Client: The target is a response regulator from Geobacteraceae: MPEKTILIVDDEEMIRDVSAAMLEELGFATLAAANGPEAIRIFRDKGDGIAGVLLDMSMPIMDGIAVFKELRRIRPDVRVILASGYSEREVAESFGEVGVDGFVQKPFNLESLSAAVRRVVAPGDDMNA

The starting nanobody, numbered sequentially along its chain, is: QVQLVESGGGLVQAGGSLRLSCAASGITIGGLAIGWYRQAPGKERELVAGIILRFDRTYYADSVKGRFTISRDNAKNTVYLQMNSLKPEDTAVYYCAALNLENLSAAYWGQGTQVTVSS

Consultant: Every structure and every effect on binding here is a computed judgement of a modelled interface, not a measurement.

Client: Do the binder replacements L99I and N103S leave binding intact?

Consultant: No, they are predicted to impair it severely. In the starting binder's CDR3 loop, L99 rests against target M14, I15 and V18, and N103 against target P107. The mutant cannot be placed reliably, so the contacts don't show which replacement is responsible.

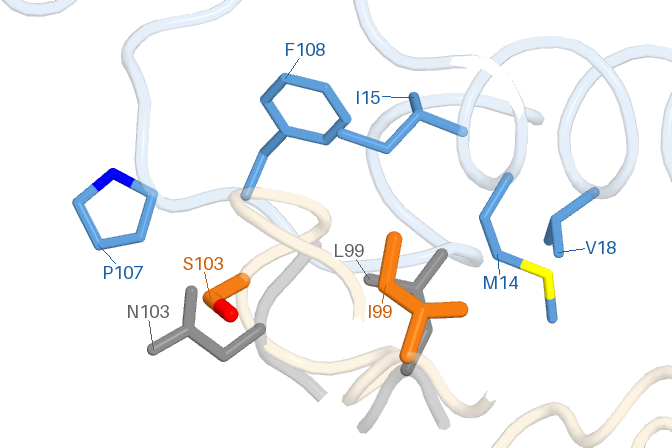
L99I and N103S near target M14, I15, V18 and P107, with old side chains gray, new ones orange and target residues blue. Throughout, dashed lines are the polar contacts of just the one model drawn; a bond that most other predictions lack is treated as absent in the text.

Client: Predict the outcome of F55Y, L99V and L104V on complex formation.

Consultant: It is predicted to be favoured, making this the best design so far. Binder position 104 keeps its backbone hydrogen bond and packing with target F108, but trades N109 and L110 for I15 and M22. Valine may fit that hydrophobic helical surface better, though no replacement is isolated. Binder V99 keeps target M14 and V18, while position 55 in CDR2 loses target L110.

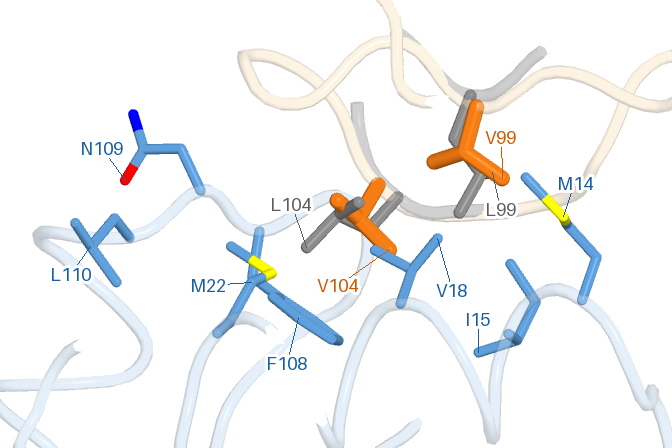
L104V and L99V among target M14, I15, V18, M22 and F108.

Client: With those carried forward, do A33T and N103S reduce affinity?

Consultant: Yes, predicted affinity falls sharply. In CDR1, T33 packs against target M14 and V18, which alanine only grazes, while binder position 103 largely loses target P107. Both mutants containing N103S fare badly, which casts suspicion on serine without clearing T33.

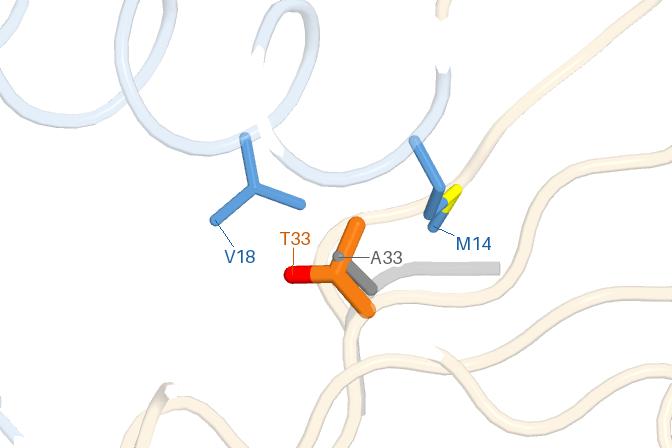
A33T beside target M14 and V18.

Client: Say what E102D and V104Q do to the interaction.

Consultant: Nothing notable is predicted, and neither is kept. Binder Q104 leaves the hydrophobic helical surface for target P107 but still hydrogen-bonds to the F108 backbone. Binder position 102 stays peripheral. Gains elsewhere, including a hydrogen bond from binder Y55 to the target L110 backbone, may offset the lost packing.

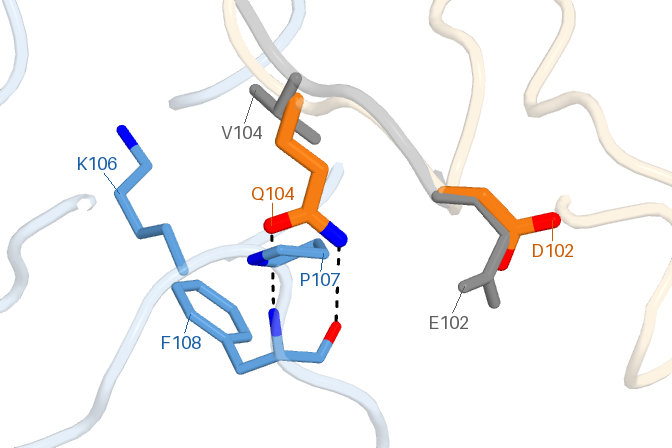
V104Q and E102D near target K106, P107 and F108, with the old binder laid onto the new pose.

Client: Does binding survive L101H, S105W and A107K?

Consultant: It is predicted to suffer badly, with no dependable pose. Beforehand, binder L101 skims target V18 and M22, S105 contacts target K106 and P107, and A107 lies against target M14. Bulky tryptophan, or a charge beside methionine, may be hard to accommodate.

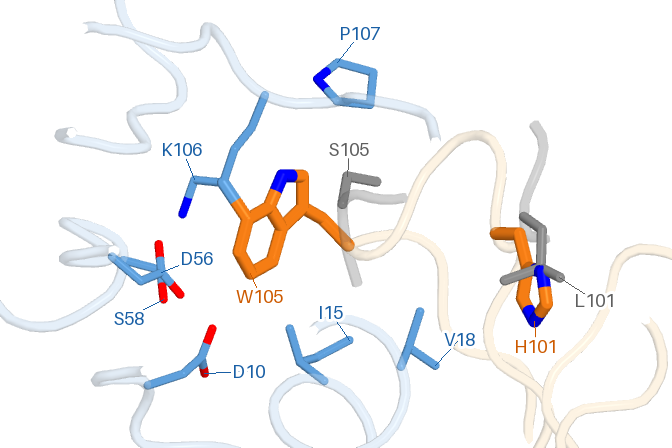
S105W and L101H near target I15, V18, K106 and P107.

Client: What do you predict for complex formation with A97V and E102L?

Consultant: It should be essentially unaffected, so neither is adopted. Binder position 97 eases away from target M14, and leucine at 102 only brushes target F108 and N109, as glutamate does. The binder's charge at 102 therefore seems dispensable here.

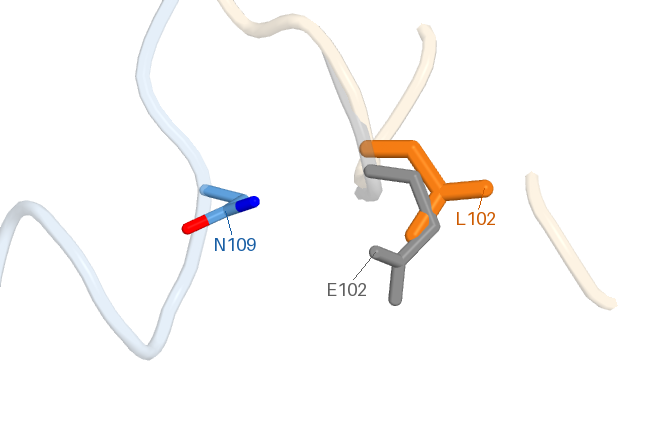
E102L beside target N109.

Client: Do G35I, R57Q and L101R lower affinity?

Consultant: Yes, a large drop is predicted, and no convincing complex emerges. Glutamine cannot reproduce binder R57's salt bridge to target E25. The other replacements add bulk near target M14 and charge near hydrophobic V18 and M22, so any of them could contribute.

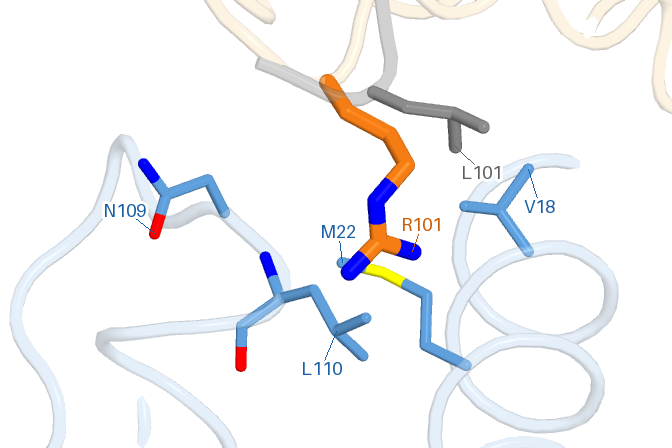
L101R laid onto the earlier pose, near target V18, M22, N109 and L110.

Client: What do N103A and S105L do to the interaction?

Consultant: They tighten it in the prediction, and both join the best design so far. Binder A103 still packs against target P107, so that contact needs no amide. Binder position 105 exchanges P107 packing and a backbone hydrogen bond to target K106 for packing against that lysine, whose hydrocarbon stem may suit leucine. Their separate contributions are unknown.

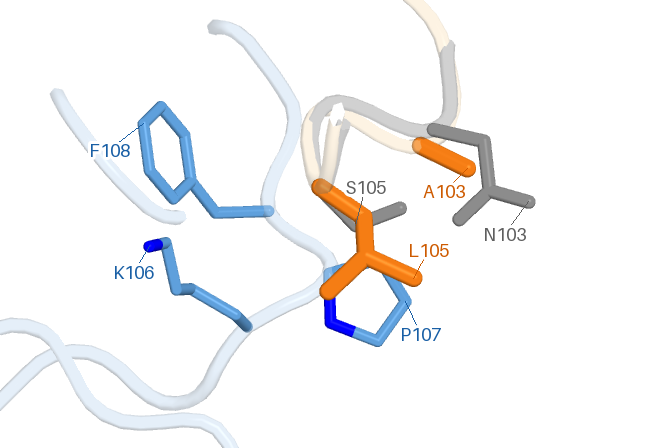
S105L and N103A beside target K106, P107 and F108.

Client: Do I34L, A97Y and A103V leave binding intact?

Consultant: No, predicted binding is far poorer, with no trustworthy pose. Binder A97 sits against target M14, where a tyrosine ring may not fit. The replacements at I34, which scarcely reaches M14, and A103, which meets target P107, could also matter.

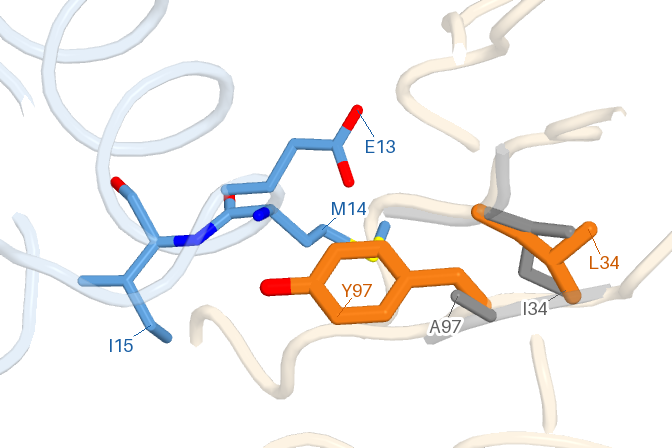
A97Y and I34L laid onto the earlier pose, near target E13, M14 and I15.

Client: Predict how A97N and V99G affect complex formation.

Consultant: It is predicted to be strongly disfavoured, and the mutant's placement is uncertain. Binder A97 and V99 together cover target M14, I15 and V18. A polar amide and a missing side chain probably leave that greasy patch poorly matched.

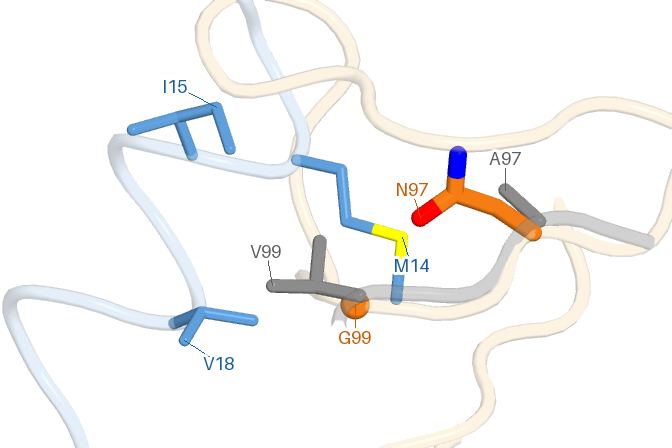
V99G and A97N laid onto the earlier pose, near target M14, I15 and V18.

Client: Do G35Q and A98G reduce affinity?

Consultant: Yes, computed affinity falls steeply. Binder Q35 gains a hydrogen bond to the target M14 backbone, and G98 remains marginal. However, the pose shifts: binder R57 loses its salt bridge to target E24, V99 loses target V18, and A103 loses target P107. Those losses apparently outweigh the new contacts.

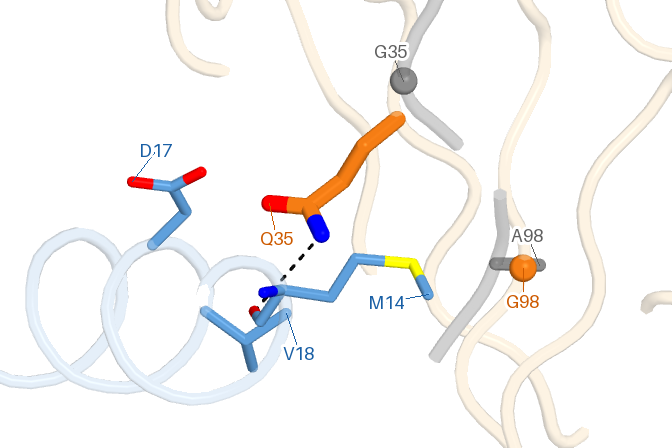
G35Q and A98G near target M14, D17 and V18.

Client: Say what A98P and L105M do to the interaction.

Consultant: They are expected to loosen it greatly, leaving no reliable pose. Binder L105 packs against target K106, whereas A98 hardly meets the target. The contacts explain little, but proline might distort the backbone leading into CDR3.

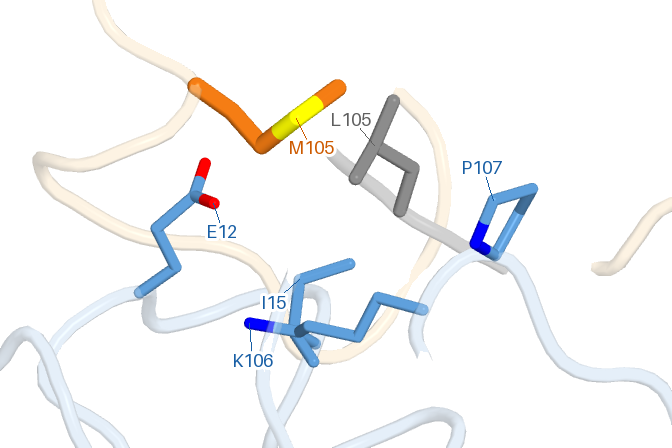
L105M laid onto the earlier pose, near target E12, I15, K106 and P107.

Client: Is binding preserved with A98S and V104Q?

Consultant: No, it is predicted to be much weaker, without a credible pose. The mutant gives up the valine that meets target I15, M22 and F108. Since V104Q is tolerated alongside E102D, A98S is suspect, although the surrounding loop now differs too.

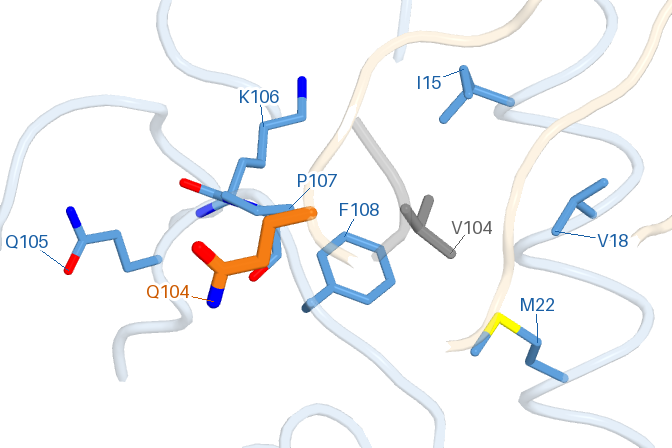
V104Q laid onto the earlier pose, near target I15, M22 and F108.

Client: What is the outlook for complex formation with L105G and A107L?

Consultant: It is predicted to be strongly favoured, giving a new best design so far. Binder L107 reaches target E12, M14 and I15, where alanine meets only M14, while G105 surrenders the packing on target K106. The binder framework also rearranges: Y37 hydrogen-bonds to target E12 and the M14 backbone instead of D17, and R45 loses its salt bridge to target E13. Leucine plausibly covers the helix better while glycine makes room, but neither is tested alone.

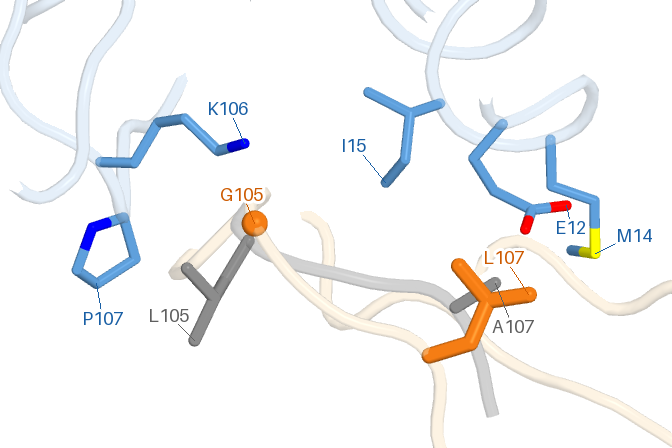
A107L and L105G beside target E12, M14, I15 and K106.

Client: Do L101G and E102N cost any affinity?

Consultant: Yes, predicted affinity drops. Glycine removes binder L101's packing against target V18 and M22, and N102 loses the hydrogen bond to target N109. Given the earlier tolerance at 102, the missing leucine seems the likelier cause, though that hydrogen bond is absent from those earlier comparisons.

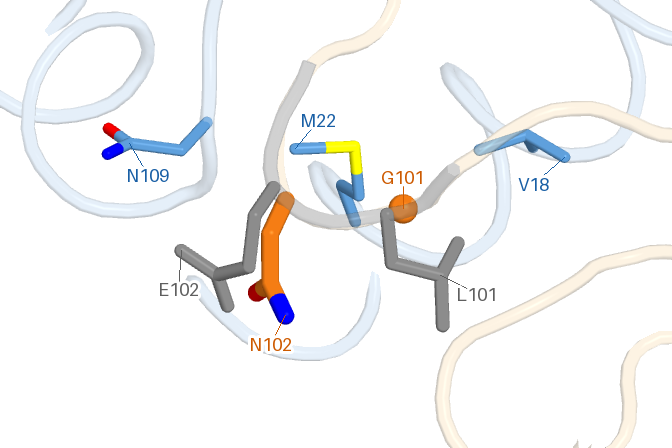
L101G and E102N near target V18, M22 and N109.

Client: What happens to the interaction with R57G, V104P and L107N?

Consultant: It is predicted to loosen drastically, with no secure placement. Glycine removes the salt bridges to target E24 and E25. Proline lacks a backbone NH and may disrupt pairing with target F108, while asparagine puts a polar group against target M14 and I15. The blame cannot be divided.

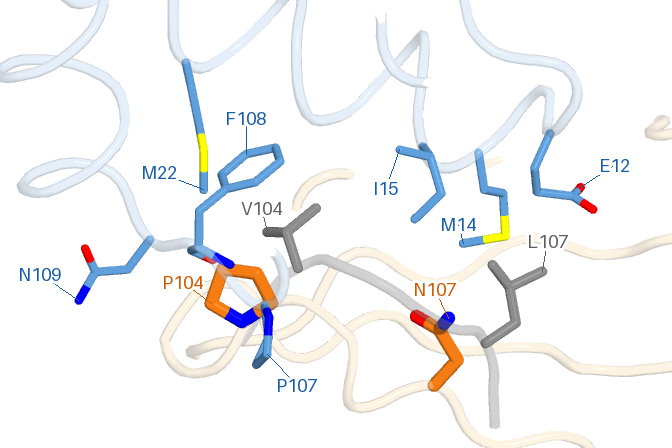
V104P and L107N laid onto the earlier pose, near target M14, I15, M22 and F108.

Client: Which design is best overall?

Consultant: The one carrying F55Y, L99V, N103A, L104V, S105G and A107L, predicted to bind far better than the start: QVQLVESGGGLVQAGGSLRLSCAASGITIGGLAIGWYRQAPGKERELVAGIILRYDRTYYADSVKGRFTISRDNAKNTVYLQMNSLKPEDTAVYYCAAVNLEAVGALYWGQGTQVTVSS

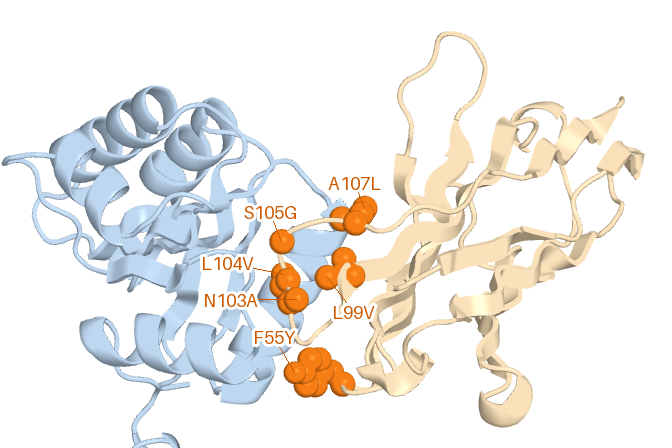
The final complex, with the target pale blue, the binder pale orange and side chains differing from the start as orange spheres.

Client: What does this target want from a binder?

Consultant: The predictions favour aliphatic cover for the target's helical M14, I15, V18 and M22, supplied by binder valines at 99 and 104 and leucines at 101 and 107. Along the target's loop, they favour a backbone hydrogen bond between F108 and binder 104, with binder A103 against P107 and glycine at 105 accompanying L107.

Around that core, they favour arginine at binder 57 for the target's acidic E24 and E25, and tyrosines at binder 37 and 59 for hydrogen bonds to target E12 and E13. Binder Y55 adds packing against target A21, M22 and E25, while binder 102 looks more forgiving.

They argue against bulk at binder 35, large or polar residues at 97, replacing A98, serine at 103, and stripping or charging the hydrophobic core. Those warnings are inferences, since every mutant combines several replacements.